# Side-chain edits in a minibinder against a VVA1548-family protein

A tyrosine on a loop of the target lay at the centre of the binding site, with a helix on one side of it and a strand on the other. The target was a CRISPR-associated protein of the VVA1548 family from Gammaproteobacteria, and its partner was an 89-residue minibinder.

Target sequence: MTVYLVSRHQGAVEWMNHMGHQYDLHLTHLDSDNKLLAGDTVVGSLPINLVADLTERGVHYLHLSLYIPEHLRGIELSAEQLSQLYAKLEPYRVQRC

Starting binder sequence: QARIESSVKDPRDLNFARAAIAFFEENGASDIVVKFSREDPERGSRIAYVFLKVEGKLGSLGLRPARTEAEWERNKAKMEMLLEILRAQ

Structure prediction before any mutation:
């Protein structure tokens, strides 16, 4: 089982590290010819059509909602700042009609 | 160019970080940074997060520092997988 973090935002990586939410690989985007296997997990903020693809493949999806105030974007955040961010991880399954 | 950003007291973790850096440098990665996770009492050791660039593509991975050759080989398989994925993008 492999946990992929898929995000273009360094803040997501920093938040995951700070909160102890471990990941195996971090990618800035997810290609169609990726190495995902059933039982793997993807953490990210993906479009629902991609989440539907993951669901069909038996890949678990955790939707990351992370808000970083504008004045904190682009800088390395302190442990206190990371602890105060609004964020959540929510599992989703998406099925095409 | 490569650096370790965390204060790391365990020399085995430092040696591991240096070995991972060397592996990635030998495989064409640049801008390598290693950051260690916070202490996690339930897991017993910190995770080494390695950030890098290869062929202009950014990525990172989390590695539990190897204490044995078998653990190193498992880590190497993950490092090779990241390289393969990034090179294919």
């Amino acid at each position: 089982m492999t946990v992929y973090l898929v995000s273009r935002h360094q803040g997501a990586v920093e938040w995951m590290n700070h909160m102890g939410h471990q990941y195996d690989l971090h990618l800035t985007h997810l290609d169609s010819d990726n190495k995902l296997l059933a039982g793997d997990t993807v953490v990210g903020s993906l479009p629902i059509n991609l989440v539907a693809d993951l669901t069909e493949r038996g890949v678990h999806y955790l939707h990351l909602s992370l808000y970083i105030p504008e004045h904190l974007r682009g800088i390395e955040l302190s442990a206190e700042q990371l602890s105060q961010l609004y964020a959540k991880l929510e599992p989703y399954r998406v099925q095409r009609c | 160019q490569a650096r370790i950003e965390s204060s790391v007291k365990d020399p085995r973790d430092l040696n591991f970080a240096r070995a991972a850096i060397a592996f990635f440098e030998e495989n064409g990665a640049s801008d390598i940074v290693v950051k260690f996770s916070r202490e996690d009492p339930e897991r017993g050791s910190r995770i080494a997060y390695v950030f890098l660039k290869v062929e202009g593509k950014l990525g990172s991975l989390g590695l539990r520092p190897a204490r044995t050759e078998a653990e190193w080989e498992r880590n190497k398989a993950k490092m090779e997988m990241l390289l393969e994925i990034l090179r294919a993008q």

All structures and effects on binding described here were computed, and none was measured in a laboratory. Each candidate was made by editing the incumbent, the best design up to that point, and was then compared with it.

## 1. Phe51→Ser

With Phe51→Ser, in the binder's second strand, the modelled interaction got weaker. The phenyl ring had rested against Val13 on the target helix, whereas the serine candidate could not be placed on the target with confidence. A small polar side chain probably left that hydrophobic spot uncovered, and the starting design remained the incumbent.

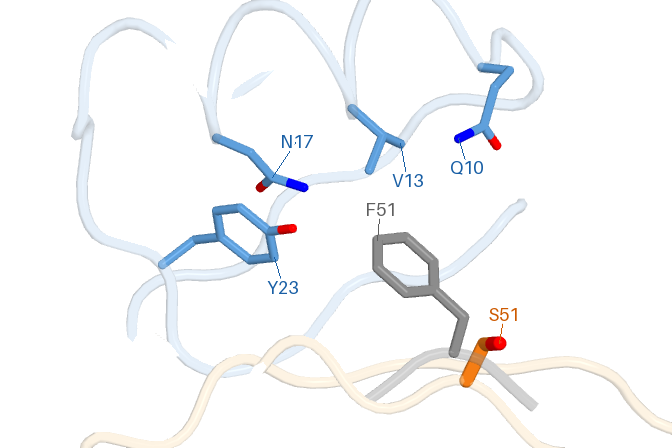
Phe51→Ser is shown with the old side chain in gray, the new one in orange, and target Gln10, Val13, Asn17 and Tyr23 in blue. These views use one predicted model apiece and draw its polar contacts as dashes; a bond that most other predictions lack is treated as absent in the text.

## 2. Tyr49→Phe

Tyr49→Phe, on the same strand, was predicted to weaken binding greatly and was dropped. The tyrosine had lain against target Asn17 and Tyr23, and without its hydroxyl no reliable bound arrangement emerged. Those contacts alone did not explain the loss, since phenylalanine keeps the ring, but the result suggested a polar role for the hydroxyl.

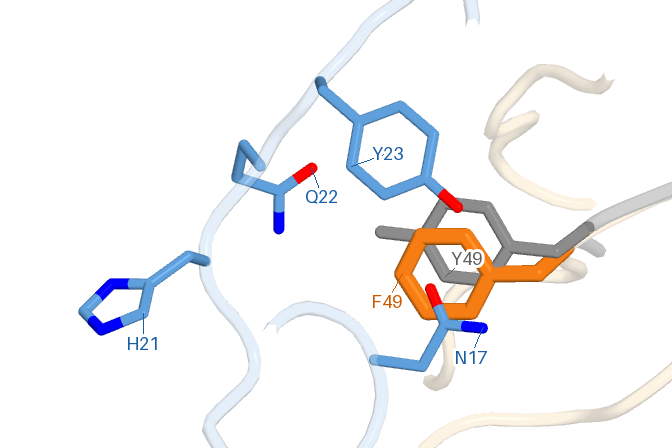
Tyr49→Phe is shown beside target Asn17, His21, Gln22 and Tyr23.

## 3. Ile85→Trp

The modelled interface deteriorated sharply after Ile85→Trp in the binder's second helix. Isoleucine had fitted against target Leu27 and Lys35, while the tryptophan candidate had no well-defined position on the target. Both residues are hydrophobic, so the bulk of the indole was the likelier problem. Isoleucine was retained.

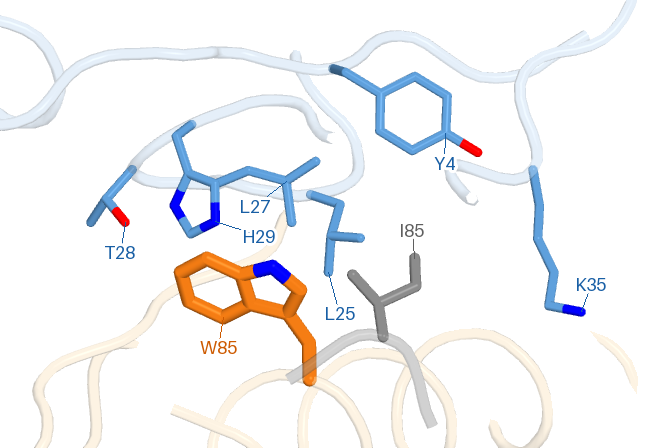
Ile85→Trp appears among target residues including Leu25, Leu27, His29 and Lys35.

## 4. Ser60→Glu

Ser60→Glu, in the binder's third strand, was predicted to destabilize the complex severely and was set aside. Serine had hydrogen-bonded to target Tyr23 and His26 while its backbone paired with that of His26. With glutamate, the binding mode became uncertain. Paired backbones lie close together, which may have left too little room for a longer, charged side chain.

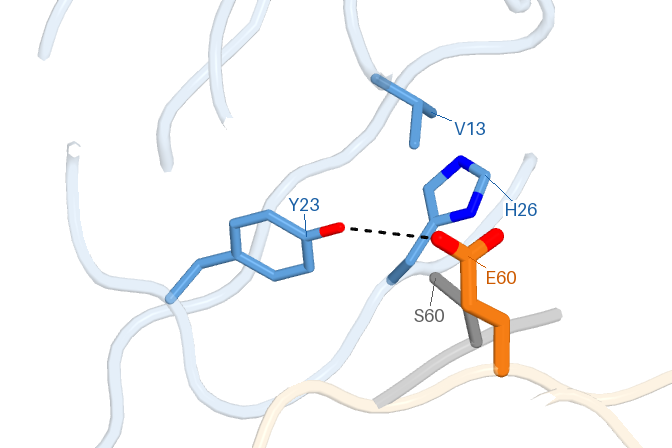
Ser60→Glu is drawn with target Val13, Tyr23 and His26.

## 5. Glu84→Trp

Glu84→Trp, in the binder's second helix, was expected to hurt binding considerably. Glutamate had lain alongside target Lys35 and formed a salt bridge with it, but the edited binder gave no dependable complex. Lost charge pairing, added bulk or both could have been responsible. The starting design stayed in place.

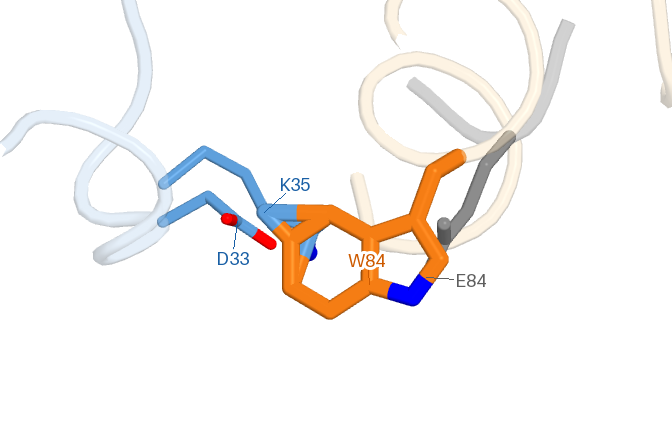
Glu84→Trp is shown near target Asp33 and Lys35.

## 6. Leu61→Asn

With Leu61→Asn, in the binder's third strand, the modelled interaction got much stronger, and this candidate became the incumbent. Leucine had made a hydrophobic contact with target Leu25, whereas asparagine formed a hydrogen bond to the backbone of target Asp24.

The flanking binder residues, Ser60 and Gly62, were already paired with the target backbone, so the amide plausibly reinforced that pairing and helped fix the alignment of the chains. Giving up the leucine may have cost little because binder Met81 and Leu82 also covered target Leu25.

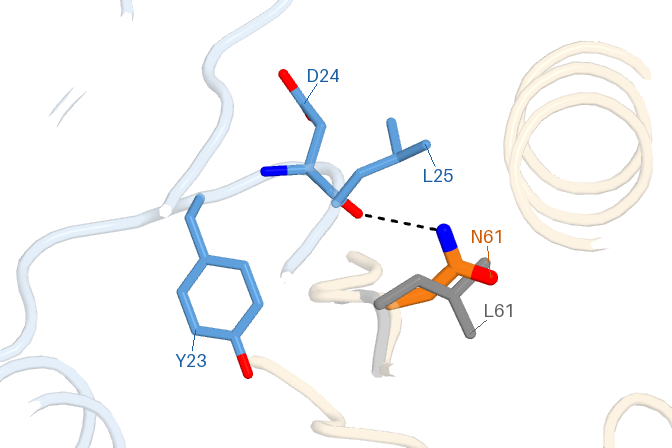
Leu61→Asn appears alongside target Tyr23, Asp24 and Leu25.

## 7. Glu26→Ala

Glu26→Ala, in the binder's first helix, was predicted to stabilize the complex. Neither residue made a persistent contact with the target, so the interface offered no direct explanation. Alanine favors helical structure and might have steadied the binder's own fold. The edit was carried forward, giving an incumbent with Leu61→Asn + Glu26→Ala.

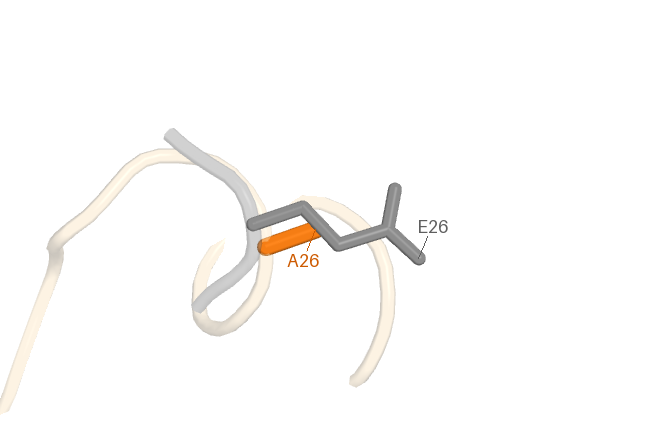
Glu26→Ala is shown with no target residue near enough to be drawn.

## 8. Arg38→Glu

The modelled interface deteriorated with Arg38→Glu, in a binder loop, and the edit was not kept. In the incumbent, arginine leaned against target His18 and hydrogen-bonded to its backbone. Glutamate made no lasting contact, and binder Arg43 also lost its hold on target Gly20. Arginine can donate hydrogen bonds to backbone carbonyls near the end of a helix, a role that a carboxylate presumably could not fill.

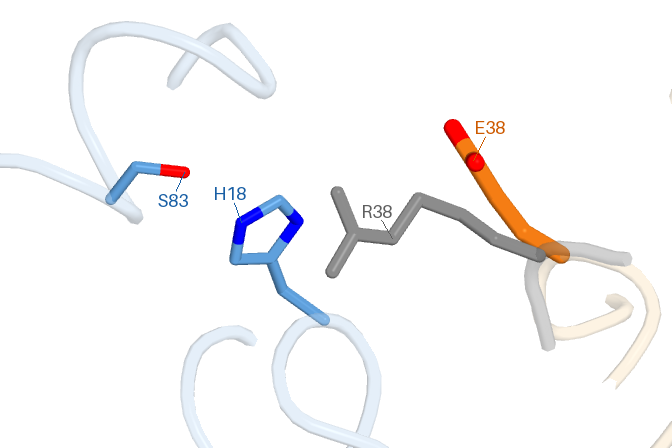
Arg38→Glu is drawn with target His18 and Ser83.

## 9. Arg38→Leu

Arg38→Leu was predicted to weaken binding, leaving the incumbent unchanged. Leucine only grazed target His18 and had no polar group to replace the hydrogen bond to its backbone. A salt bridge appeared between binder Lys35 and target Glu76 but evidently did not compensate. Because a neutral residue also fell short, the glutamate result probably reflected more than its negative charge.

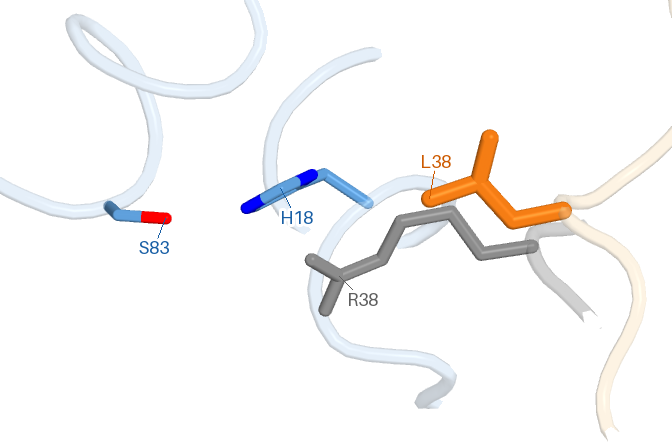
Arg38→Leu is shown with target His18 and Ser83.

## 10. Leu82→Asp

After Leu82→Asp, in the binder's second helix, the modelled interaction got far weaker. Leucine had sat against target Leu25, and the aspartate candidate found no trustworthy placement. Burying a carboxylate beside a hydrocarbon side chain strips away its water without supplying a polar partner, which likely accounted for the loss. Leucine was kept.

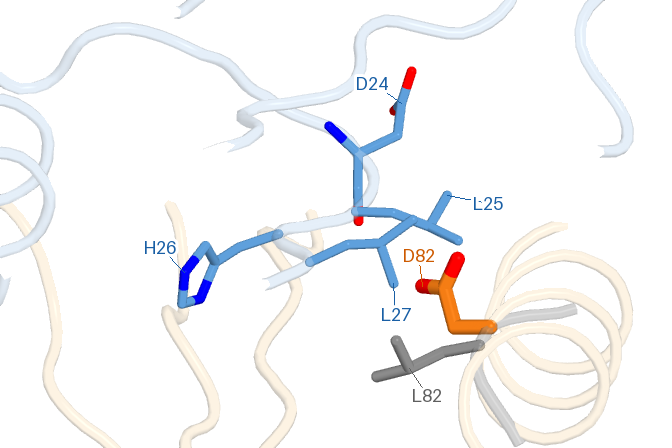
Leu82→Asp is shown with the variant laid onto the earlier design's pose, beside target Asp24, Leu25, His26 and Leu27.

## 11. Ser60→Tyr

Ser60→Tyr was expected to hurt binding greatly and was discarded. Serine's hydrogen bonds to target Tyr23 and His26 disappeared as the binder adopted a different pose. There, tyrosine contacted target Met16, His21, Gln22 and Leu89 and hydrogen-bonded to the backbones of His21 and Gln22, while its own backbone bonded to His21. The ring probably could not fit where serine had, and the new contacts seemed a poor substitute for the original strand pairing.

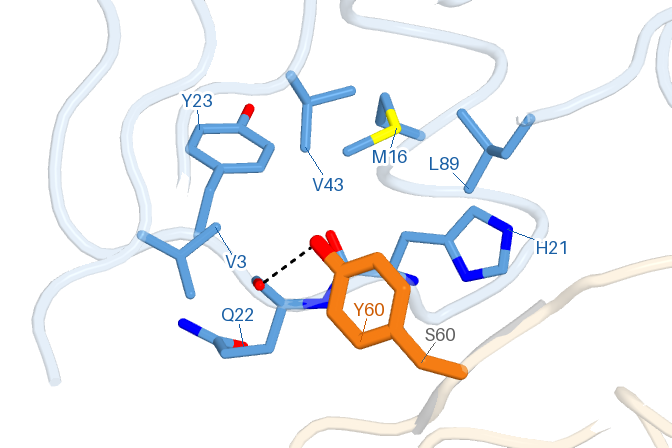
Ser60→Tyr is shown with the old binder laid onto the new pose, among target residues including Met16, His21, Gln22 and Leu89.

## 12. Arg38→Lys

Arg38→Lys was predicted to destabilize the complex, so arginine stayed. Lysine preserved the positive charge but neither touched target His18 consistently nor held its backbone. Elsewhere, binder Arg43 left target Gly20, and backbone groups of target His21 and Tyr23 lost their hydrogen bonds with binder Tyr49 and Gly62, respectively. The salt bridge from binder Lys35 to target Glu76 appeared again.

Taken with glutamate and leucine, this result suggested that the position depended on the reach and hydrogen-bonding geometry of arginine's flat guanidinium group.

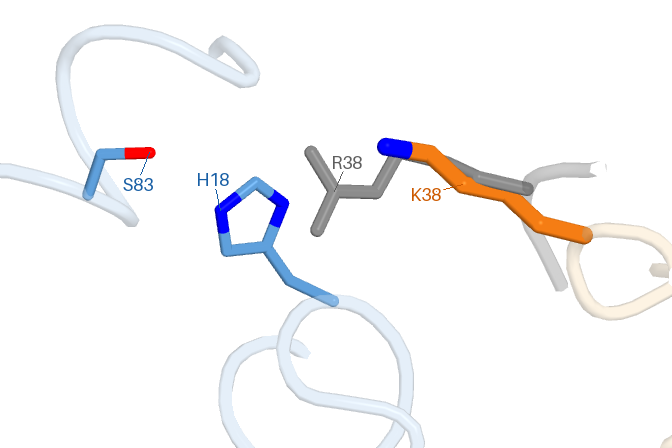
Arg38→Lys appears with target His18 and Ser83.

## 13. Ser60→Gln

The modelled interface deteriorated badly with Ser60→Gln, and the incumbent stood. Serine had linked to target Tyr23 and His26, but glutamine yielded no convincing complex, although it is neutral and can form hydrogen bonds. Glutamate, tyrosine and glutamine differ in chemistry yet are all larger than serine, making size the simplest shared explanation.

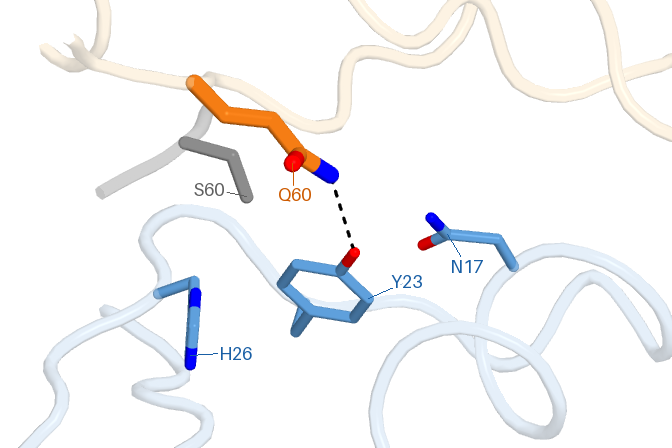
Ser60→Gln is drawn beside target Asn17, Tyr23 and His26.

## 14. Tyr49→Lys

Tyr49→Lys was predicted to weaken binding substantially and was not adopted. In the incumbent, tyrosine rested against target Asn17 and Tyr23 and also hydrogen-bonded to the backbone of His21. Lysine stayed against Asn17 and formed a hydrogen bond with it, but engaged neither Tyr23 nor His21. Binder Arg38 also lost its bond to the target His18 backbone, and binder Arg43 came away from target Gly20. A flexible chain apparently could not bridge the target's helix and loop as the rigid phenol had.

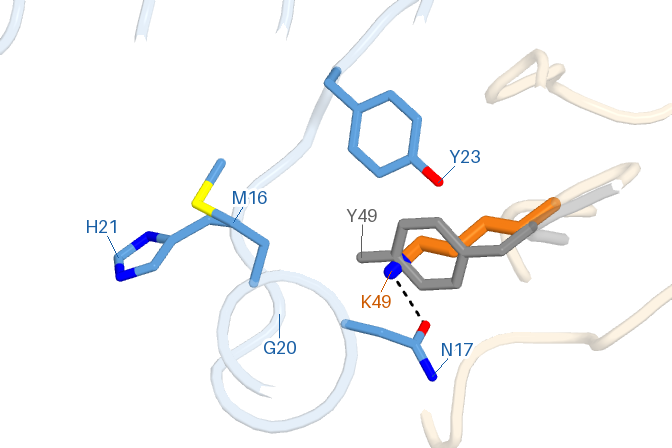
Tyr49→Lys is shown among target Met16, Asn17, Gly20, His21 and Tyr23.

## 15. Arg43→His

With Arg43→His, in a binder loop, the modelled interaction got weaker. Arginine had lain over target Gly20, whereas histidine found no stable partner, and the hydrogen bond from binder Arg38 to the target His18 backbone also vanished. Glycine leaves the backbone open to a close approach, but histidine may have been too short to reach it. The edit was dropped.

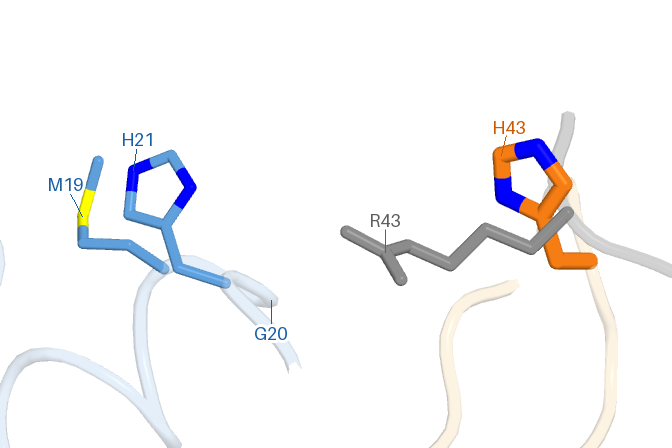
Arg43→His appears near target Met19, Gly20 and His21.

## 16. Arg43→Asn

Arg43→Asn was expected to hurt binding and did not displace the incumbent. The contact with target Gly20 was lost with nothing in its place, and binder Gly62 no longer paired with the backbone of target Tyr23. As with histidine, insufficient reach was a plausible cause, although neither candidate separated length from positive charge.

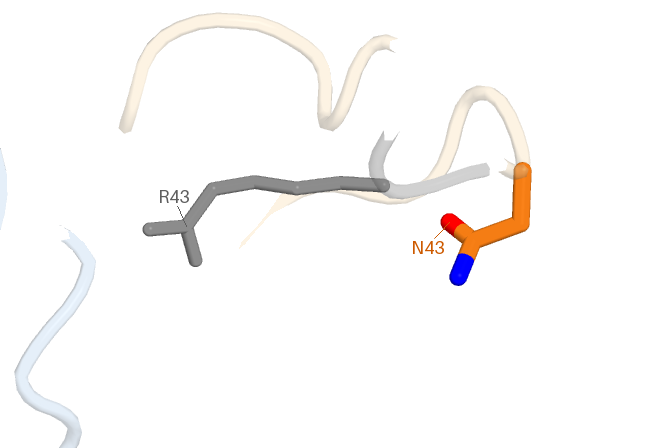
Arg43→Asn is shown with the old binder laid onto the new pose and no target residue close enough to be drawn.

## 17. Tyr49→Phe

Tyr49→Phe, now made on the incumbent carrying Leu61→Asn + Glu26→Ala, was predicted to destabilize the complex greatly and was rejected. The ring still met target Asn17 and Tyr23, but the hydrogen bond to the His21 backbone was gone, as was the contact of binder Arg43 with target Gly20. Since the residues differ only by a hydroxyl, this pointed to that group as an anchor. The lysine result fitted the same reading, in which a hydrogen-bond donor had to be held at the position that the tyrosine ring provided.

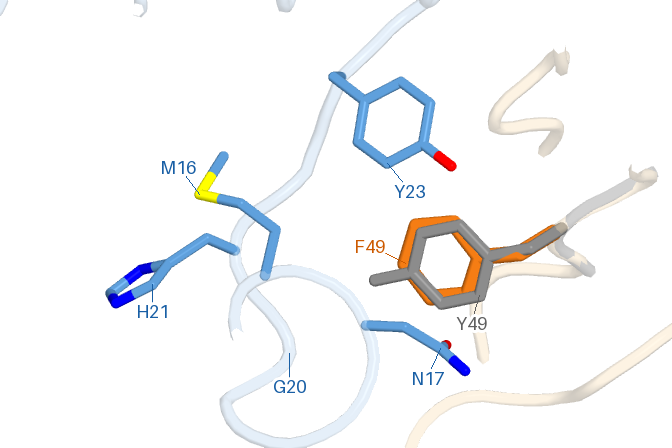
Tyr49→Phe is drawn among target Met16, Asn17, Gly20, His21 and Tyr23.

## Final design

The best design overall was candidate 7, carrying Leu61→Asn + Glu26→Ala. Its interface was predicted with confidence, and its modelled interaction was much stronger than that of the starting binder.

Final binder sequence: QARIESSVKDPRDLNFARAAIAFFEANGASDIVVKFSREDPERGSRIAYVFLKVEGKLGSNGLRPARTEAEWERNKAKMEMLLEILRAQ

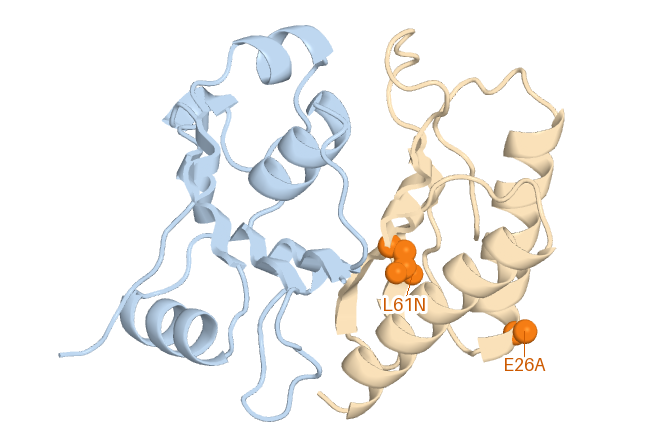
The whole final complex is shown with the target in pale blue, the binder in pale orange and the side chains from Leu61→Asn + Glu26→Ala as orange spheres.

## What this target wants from a binder

The predictions favored a binder strand hydrogen-bonded along target Gln22 to His26. On that strand, a small serine suited position 60, asparagine at 61 engaged the target Asp24 backbone, and Gly62 extended the pairing. On the binder's second strand, they favored tyrosine at 49, with both ring and hydroxyl, and a hydrophobic ring at 51 against target Val13.

In the binder's second helix, the preferred residues were aliphatic Leu82 and Ile85, facing target Leu25 and Leu27, and acidic Glu84, opposite target Lys35. Long arginine side chains at loop positions 38 and 43 reached target His18 and Gly20. Alanine was favored at binder position 26 without any steady target contact. Binder Ile47, Lys78 and Met81 also lined the interface, with Lys78 salt-bridged to target Asp24, but like Gly62 they were never varied.

The predictions argued most strongly against enlarging binder Ser60, replacing Tyr49, putting a negative charge at 82 or placing tryptophan at 84 or 85. They also disfavored, less severely, serine at 51 and every tested replacement of Arg38 or Arg43.